User: What surface does this antibody Fv cover on its target, a spore coat protein from Bacillota?

Target: MNLSTKEVNYLKDHLSWELAAAKKCYNHGQQCQDQKLSQLLDDIGRMHQENFVDILNYVNQKAKEV

Starting binder: VH: QVQLVQSGAEVKKPGASVKVSCKASGYTFASPLINWVRQAPGQGLEWIGWISIYIPLSKYNEKFKGRVTMTRDTSISTAYMELSRLRSDDTAVYYCATEARRNYYVLDYWGQGTLVTVSS VL: DIQMTQSPSSLSASVGDRVTITCKASQNIGSYLAWFQQKPGKAPKALIYSASNLQSGVPSRFSGSGSGTDFTLTISSLQPEDFATYYCQQSYNSSYTFGQGTKLEIK

Structure prediction before any mutation:
């Protein structure tokens, strides 16, 4: 089962968004004076990294099918 | 499922550098963050830093900044830690470690350790 | 930098004893604390995450408590396989610091 051109573009966009969000959360968290906000941004950044890995794993699985 | 396999033991002289590798397999189940932790003989654990395999993010323990460089090769799911200007008190077992997926902030998976000996 | 101070540095106990090990953070770290067990020649093994949550496969005699700056690991009835060194580890703000360790020895 192959992904359509449109579906490939969706995954590219989502990977890009998750990557950017993870980087921003980490960088902003490191600059925060408010330690609770800094930790919240670290938590959110970890979630985005996990979403990135989930999408990437899906792409890798589809590349191995048929 | 997750395995972290490290490069072999090293013997170095003071002033040299050492580069330790950590290859992650089963990466669909592992966090993208690879941590480096060392333990000198008879001593406690000391965190060196972490690097993401997939995302260009890293963080260093300030104690090691300027002497440690962490790098990665995403295509082979491998992280590297290089420590320069070695001293005798850098003799330690160097571990890589990572979190389980979605189980943040706890190092569930550890490599076998790489003994680095720094002697005259 | 967040400092983690464990007490005691070493402890002698008998099988069946209740053992407590404490860890104090130099600042409020919420519940961003884990506990590890390490036996000689082996990598550390995670026991507790988020201060009080038991890792899968860890015996229920292990428990963790605390938040903020003061944390406790408890072994309710010590077993022969529990003689090891124990470490706390903070994970606040994407950095990690281990306590200096507590060596638990058989009496």
């Amino acid at each position: 089962m192959n992904l359509s051109t449109k579906e490939v573009n969706y995954l590219k966009d989502h990977l890009s968004w998750e990557l950017a969000a993870a980087k921003k959360c980490y960088n902003h968290g490191q600059q925060c004076q408010d330690q609770k906000l800094s930790q919240l941004l670290d938590d959110i950044g970890r979630m985005h990294q996990e979403n990135f890995v989930d999408i990437l794993n899906y792409v890798n699985q589809k590349a191995k099918e048929v | 499922q997750v395995q972290l396999v490290q490069s072999g033991a090293e013997v170095k002289k003071p002033g040299a550098s050492v580069k330790v590798s950590c290859k992650a397999s089963g990466y669909t189940f592992a966090s993208p963050l690879i941590n480096w932790v060392r333990q000198a003989p008879g001593q406690g654990l000391e965190w060196i830093g972490w690097i993401s395999i997939y995302i260009p993010l890293s963080k260093y323990n300030e104690k090691f900044k300027g002497r440690v460089t962490m790098t990665r090769d995403t295509s082979i799911s491998t992280a590297y830690m290089e420590l320069s200007r070695l001293r005798s008190d850098d003799t330690a077992v160097y571990y890589c470690a990572t979190e389980a997926r979605r189980n943040y902030y706890v190092l569930d998976y550890w490599g076998q350790g790489t003994l680095v000996t720094v002697s005259s | 930098d967040i400092q983690m101070t464990q007490s005691p540095s070493s402890l002698s106990a008998s099988v069946g004893d209740r053992v407590t090990i404490t860890c104090k953070a130099s600042q409020n770290i919420g519940s961003y604390l884990a506990w590890f067990q390490q036996k000689p020649g082996k990598a550390p093994k995670a026991l507790i995450y988020s201060a009080s949550n038991l890792q899968s496969g860890v015996p229920s005699r292990f428990s963790g408590s605390g938040s903020g700056t003061d944390f406790t690991l408890t072994i309710s009835s010590l077993q022969p396989e529990d003689f090891a060194t124990y470490y706390c580890q903070q994970s606040y703000n994407s950095s990690y610091t281990f306590g200096q360790g507590t060596k638990l020895e058989i009496k």

Advisor: It covers a helical face, with a hydrophobic patch around L19, Y26 and F52 beside a polar stretch carrying Q39, D43, R46, E50 and D54. Target residues have no prefix, while H: and L: mark the binder's heavy and light chains, each numbered sequentially. All structures and binding effects here are computed, not measured. Each variant is compared with the incumbent, the best design so far.

User: Does H:K59H/L:Y92W make the binder stickier?

Advisor: No, it is predicted to be far less sticky. H:K59 hydrogen-bonds to Q30, and L:Y92 lies against Q35 and Q39. Histidine may lack the reach, or tryptophan may be too bulky, but the variant has no reliable pose to check.

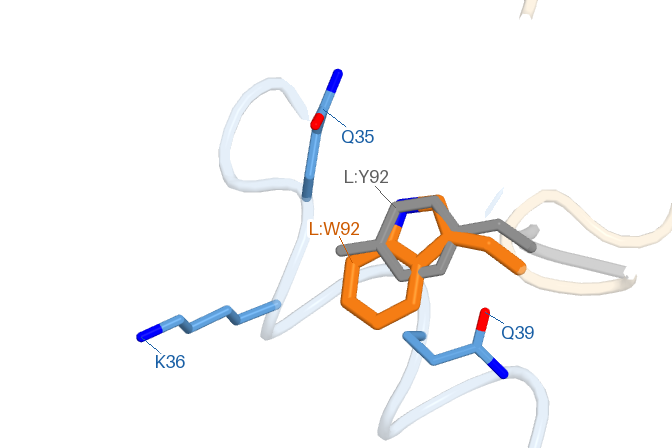
L:Y92W near Q35, K36 and Q39, overlaid on the earlier pose, with the old side chain gray, the new orange and target residues blue. The close-ups each come from a single predicted structure, whose polar contacts are dashed; the discussion ignores those that don't recur across predictions.

User: Does H:P56G/H:Y105W bind more tightly than the incumbent?

Advisor: No, predicted binding is much weaker. H:P56 touches K23, while H:Y105 hydrogen-bonds to Q39 and D43 and rests against R46. The pose becomes uncertain, though glycine could loosen CDR-H2 and tryptophan lacks tyrosine's hydroxyl.

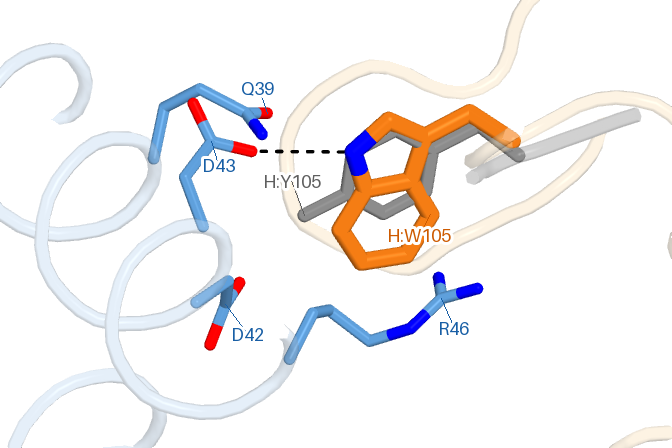
H:Y105W with Q39, D42, D43 and R46.

User: Would H:S52G/L:Y96D make binding worse or better?

Advisor: Much worse, by prediction. H:S52 only grazes Q49, whereas L:Y96 hydrogen-bonds to R46. Aspartate complements arginine's charge but may be too short to reach it. No dependable pose emerges, and either change could be responsible.

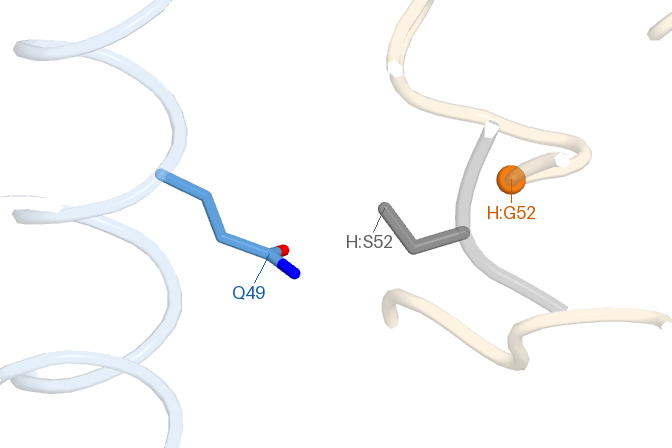
H:S52G beside Q49.

User: What would you anticipate from L:N28V/L:Y96H?

Advisor: A predicted decline. Neither residue at L:28 holds the target, and L:H96 drops the tyrosine's bond to R46, perhaps for lack of reach. H:R101 also loses its salt bridge to E50, and new contacts elsewhere apparently do not compensate.

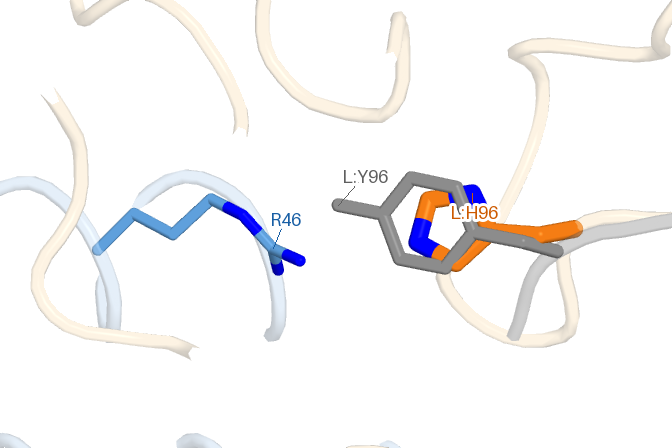
L:Y96H beside R46.

User: Up, down or flat: binding after H:Y27L/H:R101G?

Advisor: Down, as modelled. H:Y27 has no lasting contact, but H:R101 forms salt bridges with E50 and D54 and leans on V53. Glycine can do neither, a plausible cause, although the variant's placement is unresolved.

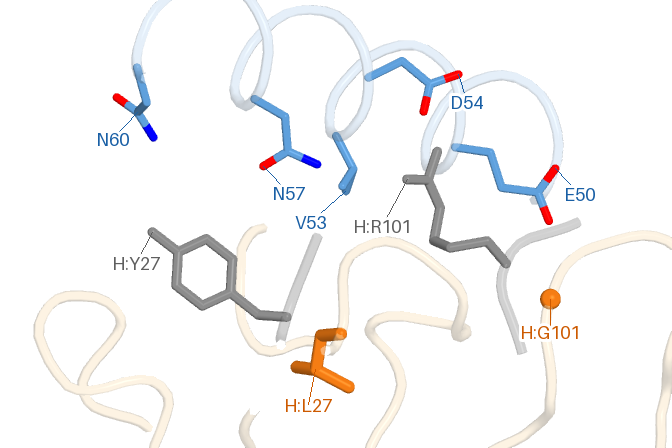
H:R101G and H:Y27L with E50, V53, D54, N57 and N60.

User: Should I expect H:T28Y/H:R101I to boost binding?

Advisor: No, the prediction is a decline. H:Y28 still touches N57 but loses the threonine's backbone hydrogen bond. H:I101 keeps contact with E50 without the salt bridges, suggesting that a greasy side chain cannot replace positive charge on this acidic patch.

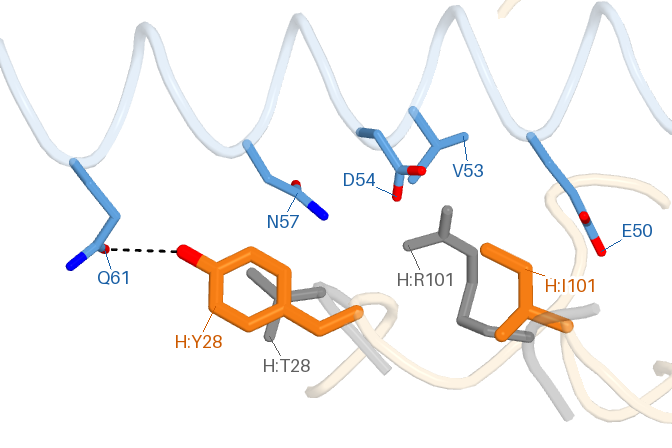
H:R101I and H:T28Y with E50, V53, D54, N57 and Q61.

User: Does H:E99R/H:R102Y make it stickier?

Advisor: No, far less sticky in the prediction. H:E99 pairs with R46, and H:R102 pairs with E50 and D54 while hydrogen-bonding to N51. No trustworthy pose results, but the changes would put like charge near R46 and remove a partner for the acids.

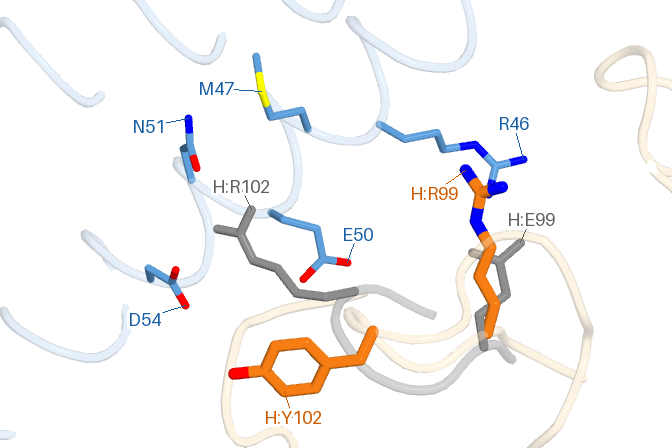
H:R102Y and H:E99R overlaid on the earlier pose, with R46, M47, E50, N51 and D54.

User: Does H:F29L/H:Y104P bind more tightly?

Advisor: Yes, it is predicted to, and it becomes the incumbent. H:29 stays off the target. H:Y104 lies against R46 and E50, whereas proline just brushes R46. H:Y105 gains a hydrogen bond to D42, while H:R102 loses its E50 salt bridge. Proline may brace CDR-H3 in a useful shape, though neither change is tested alone.

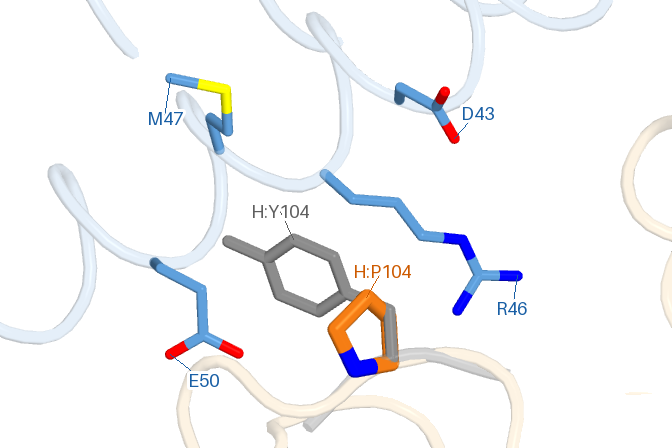
H:Y104P with D43, R46, M47 and E50.

User: Would H:S52L/L:Q27E be worse or better?

Advisor: Neither, by prediction, so the incumbent stays. H:S52 hydrogen-bonds to Q49 in the incumbent, and leucine trades that for contact with Y26, which H:W50 stops touching. L:E27 loses a faint contact with Q35. The gains and losses seem to cancel.

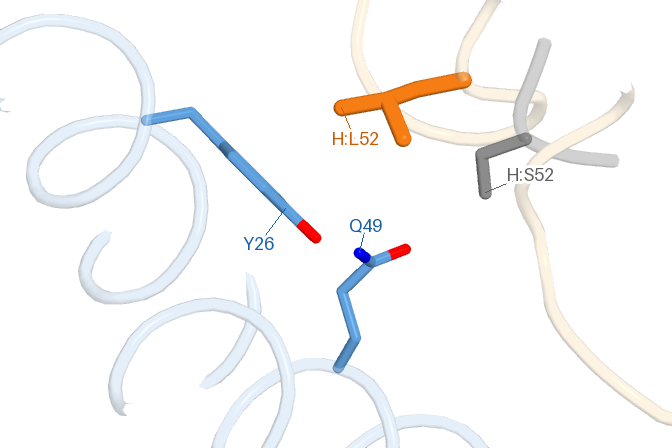
H:S52L with Y26 and Q49.

User: What outcome would you anticipate for H:L57W/H:Y105H?

Advisor: A decline in predicted binding. H:W57 gives up the leucine's K23 contact and spreads over Y26, N27 and Q30. H:H105 keeps D43 and R46 but loses the bonds to Q39 and D42. The smaller ring probably cannot span this polar cluster, and extra bulk at H:57 brings no rescue.

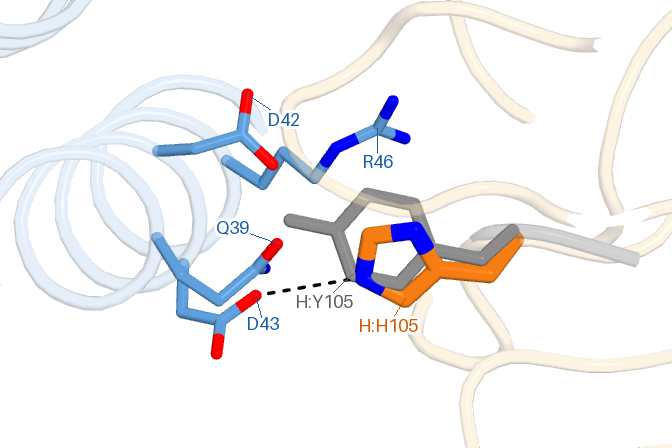
H:Y105H with Q39, D42, D43 and R46.

User: Up, down or flat after H:L33A/H:Y54S?

Advisor: Down, in the prediction. H:L33 skims R46 and Q49, and H:Y54 covers F52, V53 and L56. Neither small replacement holds the target, and the binder shifts position. Uncovering that hydrophobic surface is a likely cost.

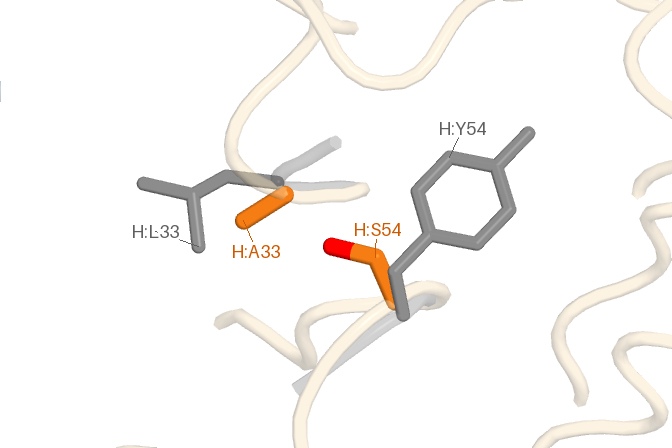
H:Y54S and H:L33A, with the old binder overlaid on the new pose and no target residue near enough to draw.

User: Should I expect a boost from H:P56D/H:L57A?

Advisor: Yes, a boost is predicted, making this the incumbent. H:D56 turns proline's light contact with L19 and K23 into a salt bridge with K23. H:A57 leaves K23 but keeps Y26, and the H:S58 backbone switches its hydrogen bond from Y26 to Q30. The charge pair may help, or alanine may let the loop settle differently.

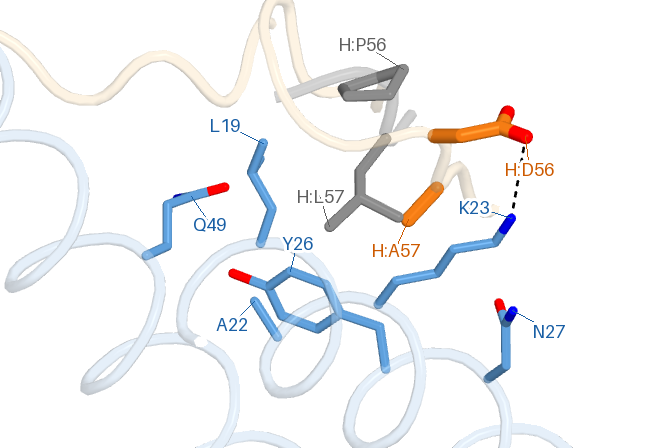
H:L57A and H:P56D with L19, A22, K23, Y26, N27 and Q49.

User: Does H:D56T/H:Y105S make the binder stickier?

Advisor: No, it is expected to be far less sticky, with no convincing pose. Threonine cannot form the K23 salt bridge. Serine keeps a hydroxyl but is probably too short to replace H:Y105, which now hydrogen-bonds to Q39, D42, D43 and R46.

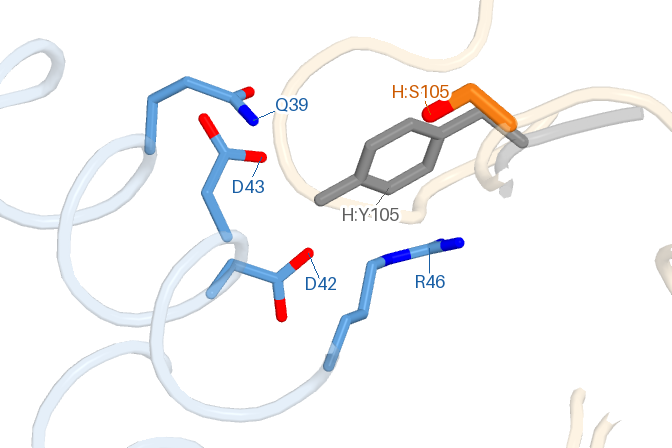
H:Y105S with Q39, D42, D43 and R46.

User: Does H:D56N/L:S91R bind more tightly?

Advisor: No, computed binding is much weaker. H:N56 lets go of K23. Where L:S91 merely brushes Q39, arginine brings positive charge close to R46, and H:R101 loses contacts with E50. Repulsion may unsettle the interface, on top of the loss at K23.

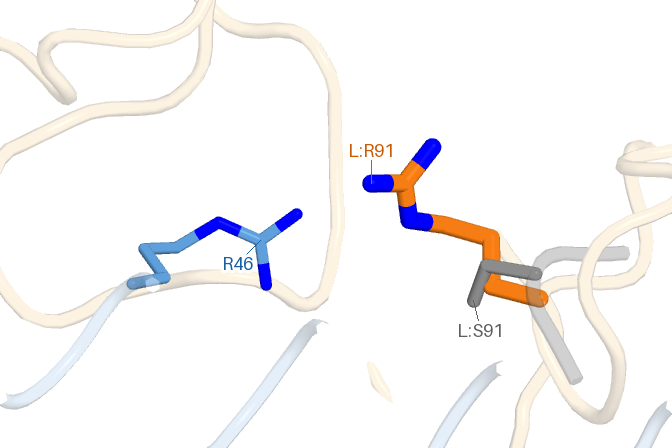
L:S91R near R46, with the old binder overlaid on the new pose.

User: Would H:L33G/L:N93T make binding worse or better?

Advisor: Far worse, as predicted. Glycine removes the leucine's light contacts with Y26, R46 and Q49. L:N93 hydrogen-bonds to Q39, whereas threonine only skims Q35 and Q39. The K23 salt bridge also goes, and H:K59 approaches the like-charged R46. Such scattered effects suggest that H:L33 may support the surrounding loops.

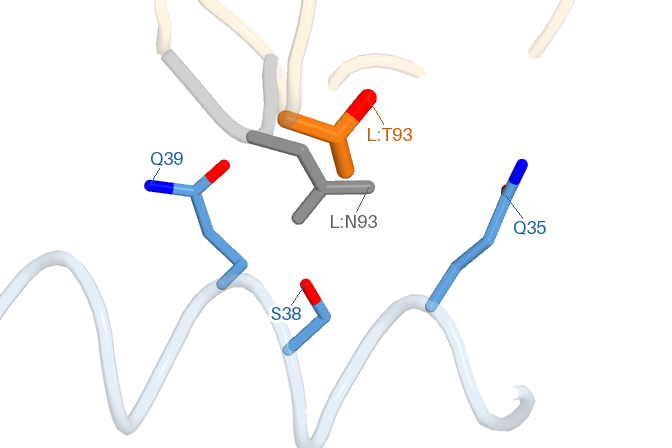
L:N93T with Q35, S38 and Q39.

User: What would you anticipate from H:R102N/H:P104D?

Advisor: A large predicted decline. H:N102 loses the arginine's hold on E50, N51 and D54, and H:D104, like proline, hardly reaches R46. Removing a positive charge and adding a negative one probably suits this acidic neighborhood poorly.

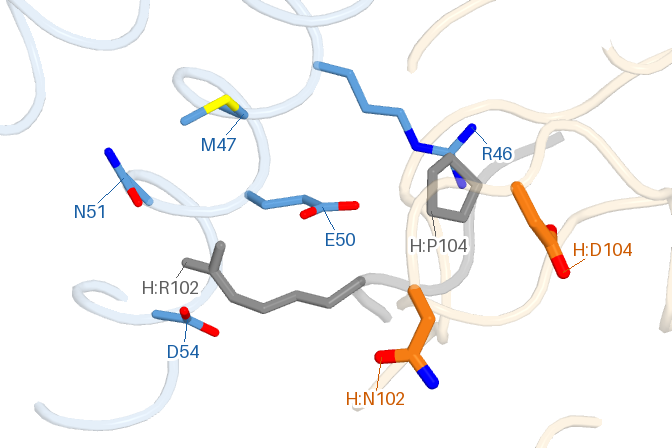
H:R102N and H:P104D with R46, M47, E50, N51 and D54.

User: Up, down or flat after H:D56P/L:N93G?

Advisor: Up, by prediction, giving a new incumbent. The restored H:P56 rests against L19 and K23 in place of the salt bridge. L:G93 gives up the Q39 bonds and just grazes Q35. The contacts do not explain the gain, though glycine might relax CDR-L3. Evidently neither the K23 salt bridge nor the asparagine is indispensable.

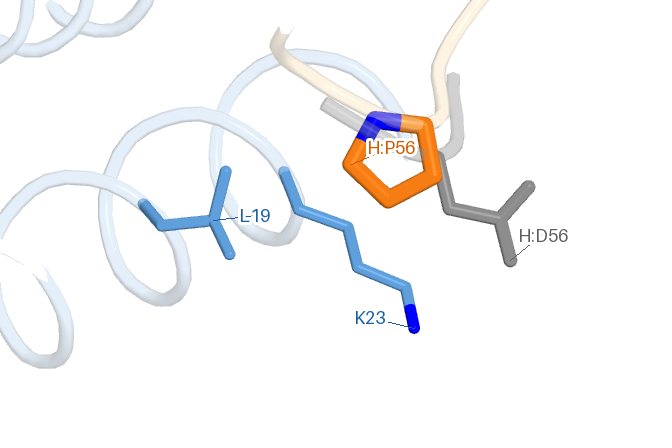
H:D56P with L19 and K23.

User: Should I expect H:R102H/H:Y105M to boost binding?

Advisor: No, a steep decline is predicted, and the pose is uncertain. Histidine is shorter than H:R102 and mostly neutral, so it would struggle to pair with D54. Methionine lacks the hydroxyl and ring that H:Y105 presents to Q39, D42, D43 and R46.

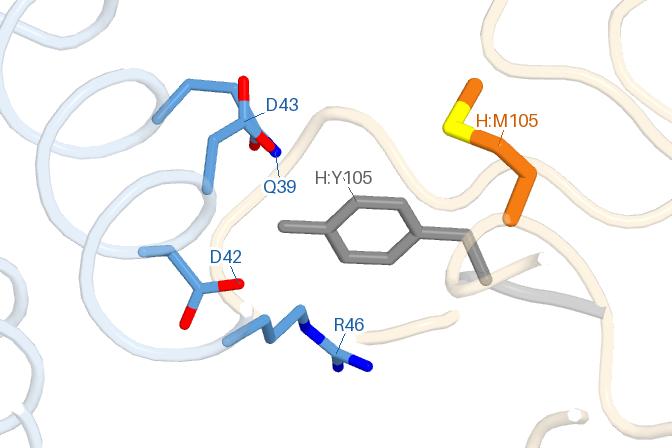
H:Y105M overlaid on the earlier pose, with Q39, D42, D43 and R46.

User: Which design is best overall?

Advisor: The one carrying H:F29L/H:L57A/H:Y104P/L:N93G, with H:56 back at proline. It is predicted to bind far better than the start, with a confidently modelled interface.

Final binder: VH: QVQLVQSGAEVKKPGASVKVSCKASGYTLASPLINWVRQAPGQGLEWIGWISIYIPASKYNEKFKGRVTMTRDTSISTAYMELSRLRSDDTAVYYCATEARRNPYVLDYWGQGTLVTVSS VL: DIQMTQSPSSLSASVGDRVTITCKASQNIGSYLAWFQQKPGKAPKALIYSASNLQSGVPSRFSGSGSGTDFTLTISSLQPEDFATYYCQQSYGSSYTFGQGTKLEIK

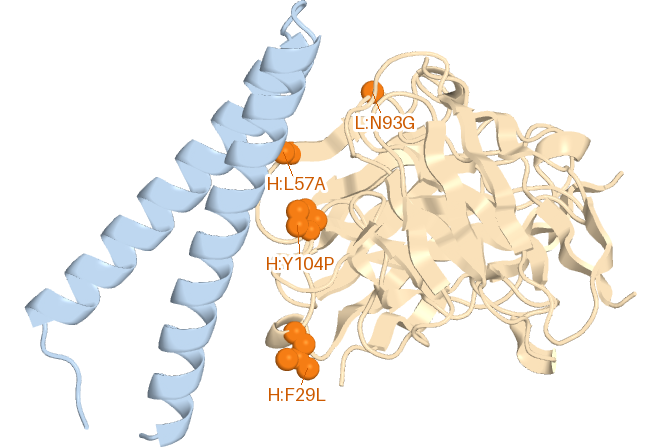
The whole final complex, target pale blue and binder pale orange, with side chains that differ from the start as orange spheres.

User: So what does this target want from a binder?

Advisor: The predictions favor matched charges and long polar side chains from CDR-H3 and the light chain. That means arginines at H:101 and H:102 for the E50 and D54 patch, H:E99 and L:Y96 for R46, and tyrosine at H:105 across Q39, D42, D43 and R46. On the hydrophobic side they favor a large ring at H:54 against F52 and L56, H:I55 among L19, Y26 and F52, and leucine at H:33.

Compact residues fit at H:57, H:104 and L:93, where the best design has alanine, proline and glycine, and H:56 accepts proline or aspartate. Because the changes come in pairs, each preference is an inference. The predictions argue against placing positive charge beside R46, neutralizing the CDR-H3 arginines, shrinking H:L33 or H:Y54, and replacing H:Y105 or L:Y96.